Student: The target is a PPC domain-containing protein from Desulfurococcales, and the binder is a 76-residue minibinder. Structures and outcomes alike are computed here, not measured, so any binding effect described may be mistaken.

Target sequence: MSAYAVKGVYPVRLERNSLVPDAIATAVLERGLRGGLVLAIGGLKHAELGVYDRGAGRYVVQTLDAAADETLEVAPMLGNYLVTSSGHVSVHLHVNLAWRRGSAAGHLVSGLVDPFLEVFLVEVGDVVREVFFHRDV

Starting binder sequence: MRIRRNDSGGKRQYYLVADDFETGKSAPPSILPFKNAREALRYLREHYSEEEIREIFRNSGISYEEFLEDPDVREL

Structure prediction before any mutation:
Amino acid sequence: MSAYAVKGVYPVRLERNSLVPDAIATAVLERGLRGGLVLAIGGLKHAELGVYDRGAGRYVVQTLDAAADETLEVAPMLGNYLVTSSGHVSVHLHVNLAWRRGSAAGHLVSGLVDPFLEVFLVEVGDVVREVFFHRDV
Amino acid sequence: MRIRRNDSGGKRQYYLVADDFETGKSAPPSILPFKNAREALRYLREHYSEEEIREIFRNSGISYEEFLEDPDVREL
């Protein structure tokens, strides 16, 4: 089998001051979802991105804070989720963020939503864990 | 491993989060949400020793003593 069906599409509005990826994990479990895609747009007032630092030879966290009159425009947030065999939710997100004078992209370590984040969860099922087995820890 | 806390909507929420960014590796986080502090503590004590729990809170920058004073923990 080389294709898998979409089992449903679940719109989720994350409110101001929600944490990501944490709130996505909550949304996944509350809806009984097992594995799928994350697609989102919206805003963050604070973001921590994992970026590779060649000088340090490892990944480090870049911290971004929106100015008082701005938001870090999320355009887009893309990723996936799966539920591990131990019942944890593994949420893997990359973002492209833009503001008046700059942009940044990378692995989202954490974010704080402002004013909201418009999320679609596209459910596929446990096959996501099977294919991305390195995340079943 | 660490605890994250969020106070959005007037209710305090807790998450147990594992990732490798403290070690300089990039890994997707593994997250277990809890409904309240009582459920979080019950899970932690079921799966970890008290010394391990103290280390988890130490890694999180959250006072374990403050967490234990949460009304949901002290509720009968």
């Amino acid at each position: 089998m080389s294709a898998y069906a979409v089992k449903g599409v679940y719109p989720v509005r994350l409110e101001r001051n929600s944490l990501v990826p944490d709130a996505i994990a909550t949304a996944v479990l509350e809806r009984g979802l097992r594995g799928g895609l994350v697609l989102a747009i919206g805003g963050l007032k604070h973001a921590e991105l994992g970026v590779y630092d060649r000088g340090a030879g490892r990944y480090v966290v870049q911290t971004l804070d929106a100015a008082a009159d701005e938001t870090l425009e999320v355009a887009p947030m893309l990723g996936n989720y799966l539920v591990t065999s131990s019942g944890h939710v593994s949420v893997h997100l990359h973002v492209n963020l833009a503001w008046r004078r700059g942009s940044a992209a990378g692995h989202l370590v954490s974010g704080l939503v402002d004013p909201f984040l418009e999320v679609f969860l596209v459910e596929v099922g446990d096959v996501v864990r099977e294919v991305f087995f390195h995340r079943d820890v | 491993m660490r605890i994250r806390r969020n106070d959005s909507g007037g209710k305090r929420q807790y998450y147990l989060v594992a990732d490798d960014f403290e070690t300089g590796k990039s890994a997707p986080p593994s997250i277990l949400p809890f409904k309240n502090a009582r459920e979080a503590l019950r899970y932690l004590r079921e799966h970890y020793s008290e010394e391990e729990i103290r280390e988890i809170f130490r890694n999180s920058g959250i006072s374990y003593e403050e967490f234990l004073e949460d009304p949901d923990v002290r509720e009968l």

The first variant carries three replacements, N6->L + S26->K + P28->S. What do the old residues do, and how does the variant fare?

Tutor: N6, in the binder's first strand, hydrogen-bonds through its side chain to the backbone of the target's N17 and lies against L19. In the loop before the third strand, S26 rests on the target's Y59, and P28 on H92 and R135. Together, the three replacements are predicted to destabilize the complex. The model finds no placement it can trust, so there are no new contacts to read. Leucine cannot make N6's side-chain hydrogen bond, which may contribute, but the trio can't be untangled.

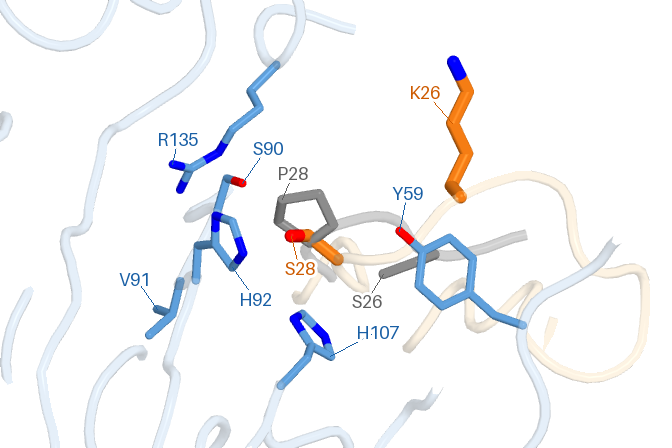
P28->S and S26->K, with the old side chains in gray, the new ones in orange, and the target's Y59, S90, V91, H92, H107 and R135 in blue. Throughout, dashed lines are the polar contacts of just the one model drawn; the text counts only contacts that most of the models share.

Student: Back to the starting design, then. The next variant is I31->V, in the binder's third strand. What does I31 touch?

Tutor: Its side chain sits against P21 and A25 on a target helix, while its backbone pairs with the backbone of V89 on a target strand. With valine there, the complex is predicted to be destabilized, and again no reliable pose emerges. Valine is one carbon smaller, so it probably fills the space beside that helix less well.

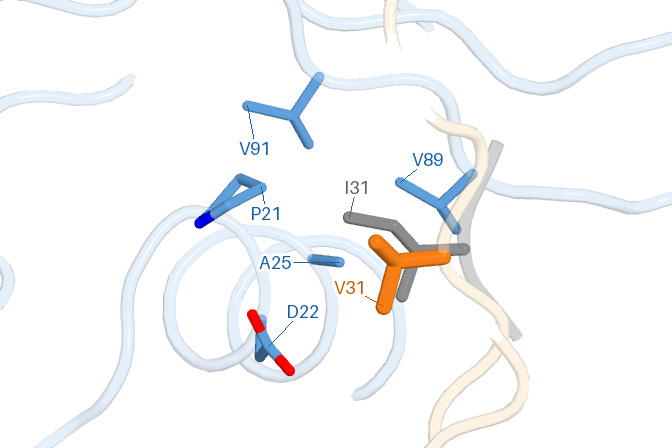
I31->V beside the target's P21, D22, A25, V89 and V91.

Student: What about N6->D, tried alone on the starting design? It swaps an amide for a negative charge where N6 bonds to the backbone of N17 and touches L19.

Tutor: That replacement is predicted to leave the stability of the complex about where it was, so it isn't carried forward. D6 stays against L19 and now hydrogen-bonds to that residue's backbone instead of N17's. Elsewhere, the binder's R4 gains contact with L19, and its Y15 gains a hydrogen bond to T26. Aspartate is close to asparagine in size and still polar, which may be why so little changes.

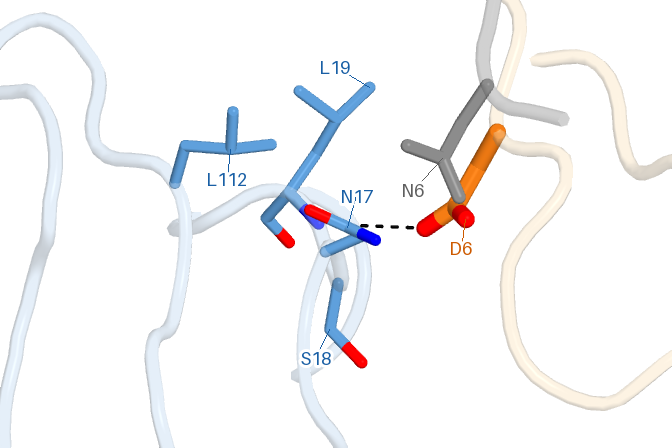
N6->D near the target's N17, S18, L19 and L112.

Student: Still on the starting design, R4->Y changes another first-strand residue. What is R4's role?

Tutor: R4 forms a salt bridge with D22, an acidic residue on a target helix. Putting tyrosine there is predicted to destabilize the complex strongly, and the modelled pose can't be relied on. The likely reason is charge: tyrosine has no positive group to pair with D22.

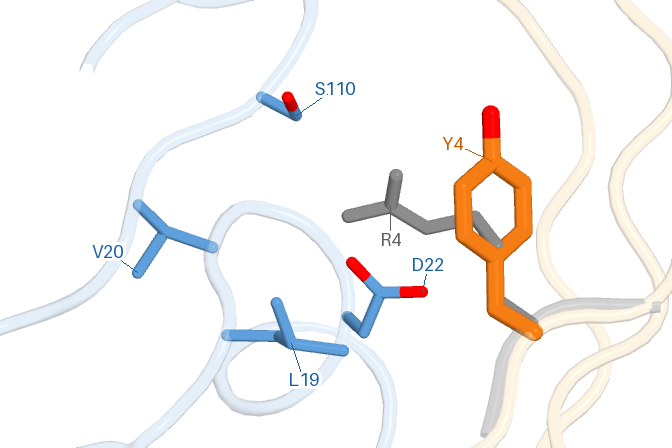
R4->Y, with the variant laid onto the earlier design's pose, near the target's L19, V20, D22 and S110.

Student: Position 31 comes up again with I31->L. Leucine has as many carbons as isoleucine, so can it take over the contacts with P21 and A25 and the pairing with V89?

Tutor: The predictions say not: this variant, too, is expected to destabilize the complex, with no dependable pose. Since leucine matches isoleucine in size but branches at a different point, side-chain shape seems to matter here as well as bulk. The starting design remains the best design so far.

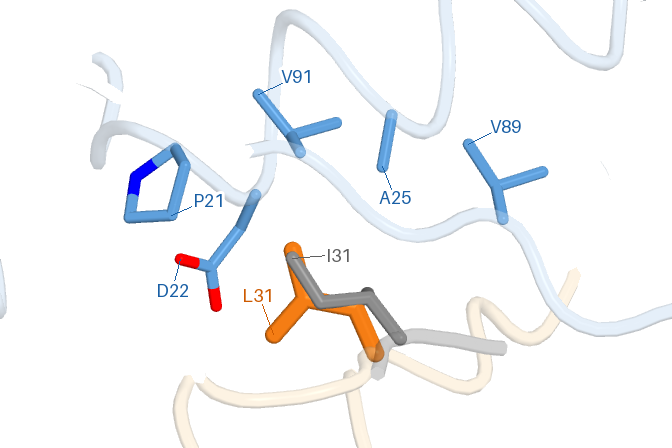
I31->L beside the target's P21, D22, A25, V89 and V91.

Student: The next variant is P29->S, at the start of the third strand. What does P29 contribute?

Tutor: A backbone-to-backbone hydrogen bond with the target's V91. The replacement is predicted to stabilize the complex, and by a large margin, so S29 is carried forward. It keeps the V91 bond. Nearby, the binder's S26 gains a hydrogen bond to H107, and the backbone of A27 gains another to the same histidine. Serine lacks proline's rigid ring, which may let this stretch settle more closely against the target.

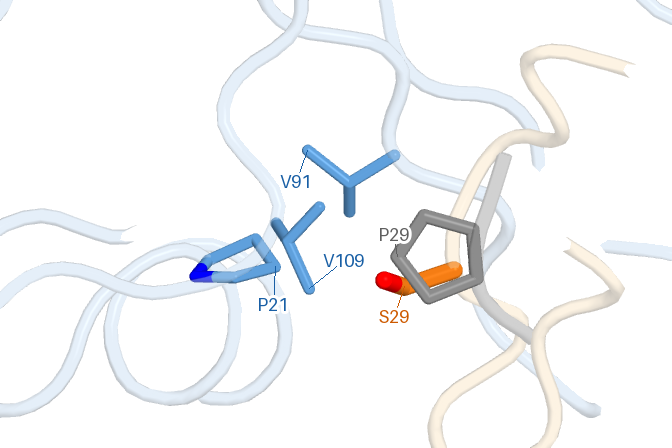
P29->S near the target's P21, V91 and V109.

Student: With S29 in place, the variant N6->Q returns to position 6, where N6 still bonds to the backbone of N17 and touches L19. What does the extra length do?

Tutor: It is predicted to stabilize the complex, so Q6 joins S29 in the best design so far. The glutamine lies against both S18 and L19 and hydrogen-bonds to the backbone of L19. In exchange, the binder's Y43 loses its hydrogen bond to H88. Glutamine keeps the amide but is one carbon longer, which probably helps it reach more of the target.

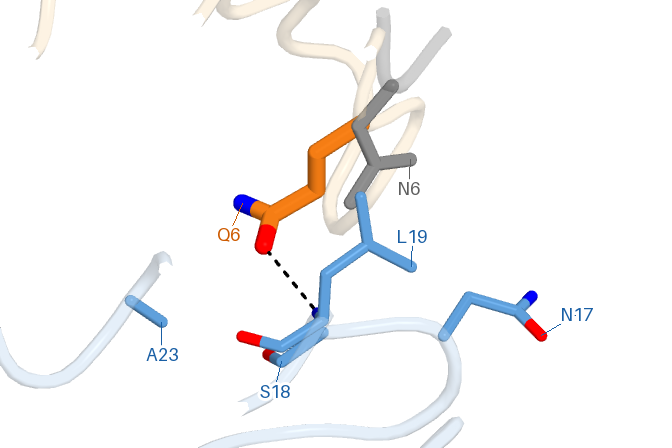
N6->Q near the target's N17, S18, L19 and A23.

Student: Now S26->L, in the loop. S26 touches Y59 and hydrogen-bonds to H107, so this trades a polar side chain for a greasy one.

Tutor: Even so, the replacement is predicted to stabilize the complex, and L26 is kept. The contacts don't explain it: the leucine makes no lasting contact with the target in this model, and the A27 backbone bond to H107 disappears as well. The gain is best left as an unexplained prediction.

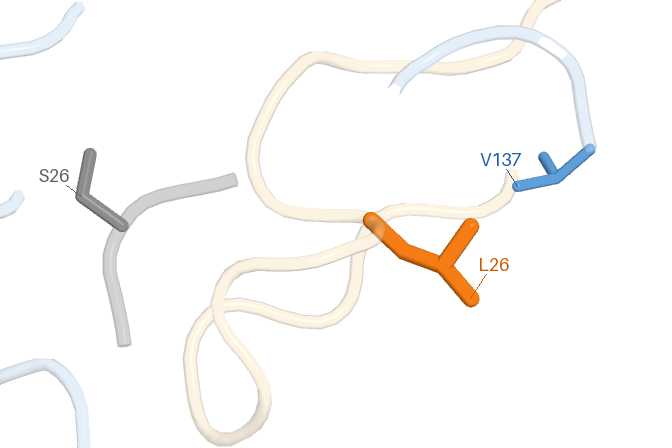
S26->L, with the old binder laid onto the new pose, near the target's V137.

Student: The next variant is G9->H, just past the end of the first strand. Does G9 do anything at the interface?

Tutor: Very little; it only comes near the target's E15. Histidine is predicted to destabilize the complex, so G9 stays. The new side chain does rest against E15, but its neighbors pay for it: R4 no longer lies against D22, and S8 loses both its hydrogen bond to the backbone of R16 and its contact with N17. Histidine is far bulkier than glycine, and probably pushes this edge of the binder out of place.

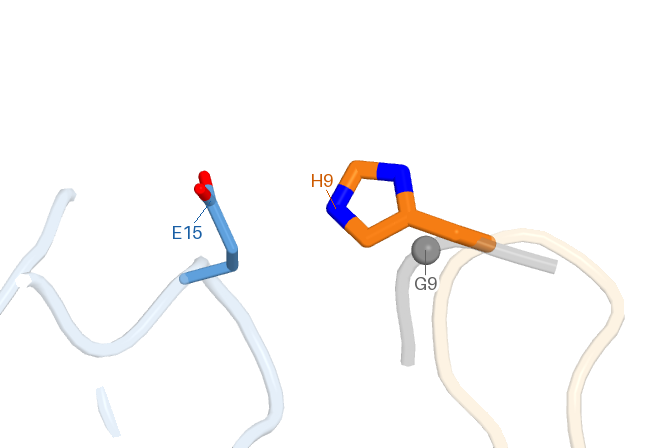
G9->H near the target's E15.

Student: And S8->N, right beside it? S8 hydrogen-bonds to the backbone of R16 and touches N17.

Tutor: Here as well the complex is predicted to be destabilized, and S8 is retained. N8 holds no stable contact with the target. Also lost are R4's contact with D22, the Y15 hydrogen bond to T26, and F21's contact with H107. Asparagine is polar too, so its larger size is the likelier problem.

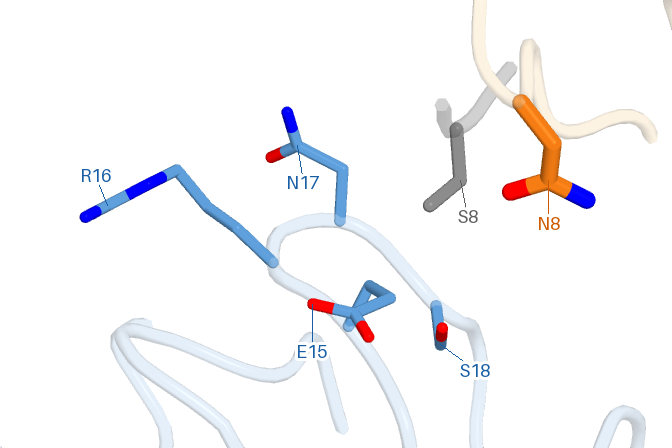
S8->N near the target's E15, R16, N17 and S18.

Student: Next is K25->R, in the loop, one positive charge for another. What does K25 touch?

Tutor: Nothing consistently. The replacement is predicted to make essentially no difference to the stability of the complex, and it isn't carried forward. R25 finds no lasting contact either, which fits a side chain of the same charge sitting away from the interface.

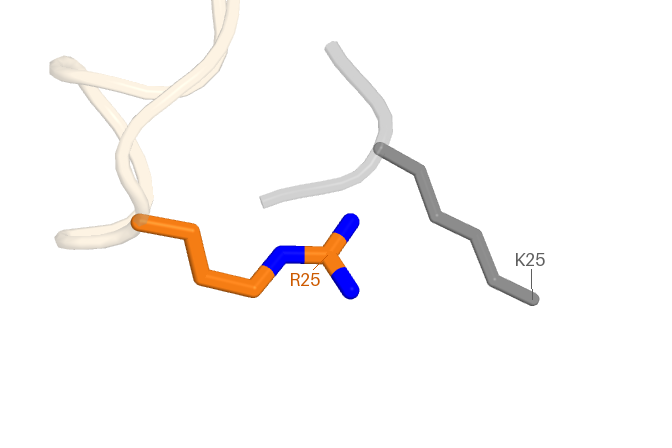
K25->R, with the old binder laid onto the new pose and no target residue close enough to be drawn.

Student: Two positions along the same loop, A27->K gives a small residue a long, charged side chain. What is A27 near?

Tutor: It has only a marginal contact with the target's H107. The lysine is predicted to destabilize the complex, so A27 remains. K27 is no closer to H107 than alanine was. Around it, F21 loses H107, while D20 gains contact with V109 and P33 with T26. Those shifts point both ways and don't clearly account for the outcome.

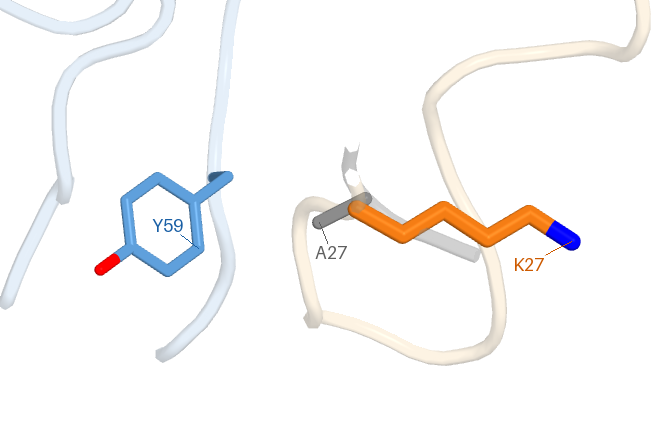
A27->K near the target's Y59.

Student: R4->L goes back to the first strand. What does R4 do in the best design so far?

Tutor: More than at the start: it keeps the salt bridge with D22, lies against D22 and L19, and hydrogen-bonds to S110. Replacing it with leucine is predicted to destabilize the complex strongly, leaving no pose worth interpreting. Leucine could still offer a greasy surface to L19, but it has no charge for D22, the same lack as in the tyrosine variant.

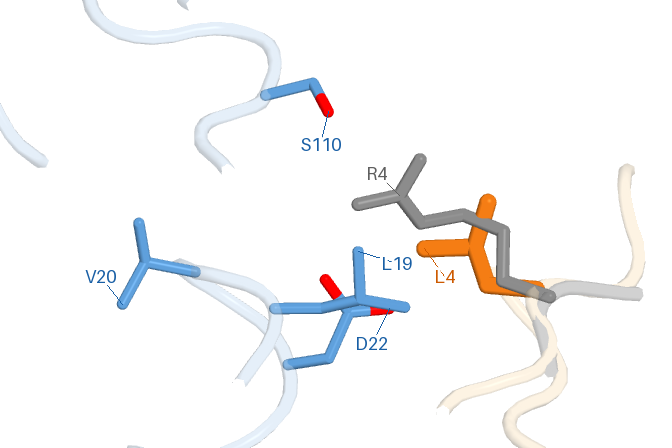
R4->L, with the variant laid onto the earlier design's pose, near the target's L19, V20, D22 and S110.

Student: If positive charge suits D22, what about Y15->R in the second strand? Y15 lies against D22 and hydrogen-bonds to T26.

Tutor: The complex is again predicted to be strongly destabilized, and the variant has no trustworthy pose. A second positive charge near D22 evidently doesn't make up for the tyrosine in the model. Arginine lacks an aromatic ring, and that flat surface may be what this spot needs.

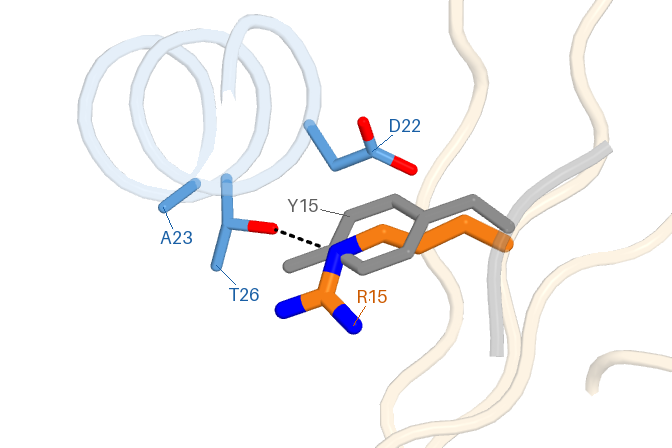
Y15->R near the target's D22, A23 and T26.

Student: Another variant combines Y15->F + D20->N + F21->V. Y15 has the contacts just described, D20 has no steady ones, and F21 touches Y59, H107 and V109.

Tutor: The three together are predicted to stabilize the complex, and all are carried forward. F15 keeps its place against D22 without the bond to T26, N20 still makes no lasting contact, and V21 touches only V109. Meanwhile, L26 gains contact with V109. Valine is smaller than phenylalanine and may leave room for that leucine, though nothing here shows which replacement matters most.

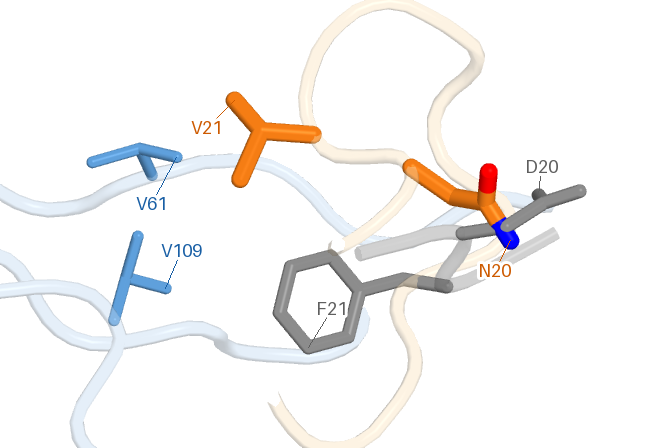
F21->V and D20->N, with the old binder laid onto the new pose, near the target's V61 and V109.

Student: On top of those, take R2->Y + D7->E + Y43->W. The old residues look peripheral: R2 is just within reach of V109, D7 of N17, and Y43 of H88.

Tutor: Yet the combination is predicted to destabilize the complex strongly, and none of it is kept. Y2 and W43 make no steady contact, and E7 is as marginal as D7 was. Further in, R4 loses its contact with D22, L26 with V109, and I31 with V91. These losses fit the direction of the change, but they don't reveal which replacement is responsible.

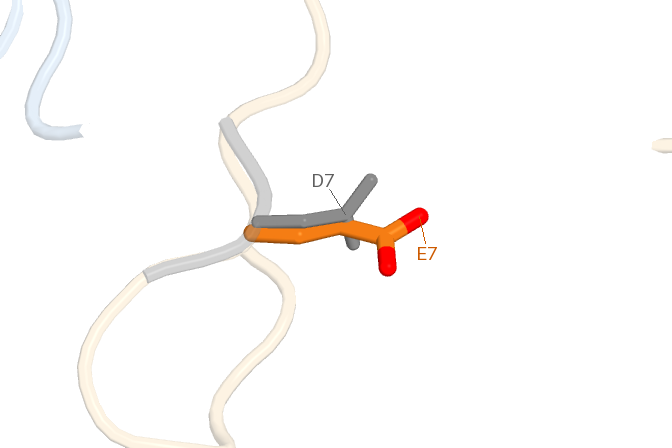
D7->E, with no target residue close enough to be drawn.

Student: So which design comes out on top?

Tutor: The one carrying P29->S, N6->Q, S26->L, Y15->F, D20->N and F21->V. It is predicted to be far more stable in complex with the target than the starting design.

Final binder sequence: MRIRRQDSGGKRQYFLVADNVETGKLAPSSILPFKNAREALRYLREHYSEEEIREIFRNSGISYEEFLEDPDVREL

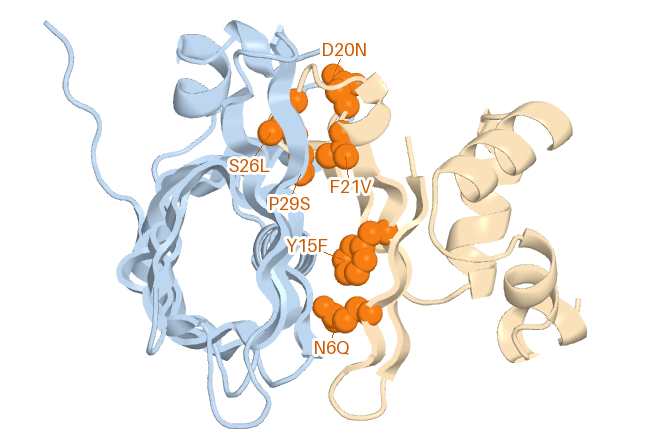
The whole final complex, with the target in pale blue, the binder in pale orange, and the side chains that differ from the start as orange spheres.

Student: What, then, does this target want from a binder?

Tutor: Above all, the predictions favor a positive charge facing D22, supplied by arginine at position 4; tyrosine and leucine there both cost a great deal. They also favor isoleucine at 31, against P21 and A25, since valine and leucine both fall short even though the backbone pairing with V89 doesn't depend on a particular side chain.

Along the first strand, the target offers backbone groups at R16 and L19. A polar side chain suits position 6, with glutamine ahead of asparagine, and aspartate about level with asparagine. Leucine there was tried only within a losing trio, so the case against it is weaker. Position 8 favors small, polar serine, and position 9 favors glycine, with no bulk added.

Position 15 seems to want an aromatic residue beside D22: arginine does badly, while phenylalanine appears in a favorable trio. Near Y59, H107 and V109, leucine at 26 is favored, while valine at 21 has support only as part of that trio. Serine beats proline at 29, and alanine beats lysine at 27.

What to avoid, then, is removing the charge at 4, reshaping the side chain at 31, or crowding positions 8 and 9. It is also wise not to change 2, 7 and 43 together, although which of them is sensitive remains unknown.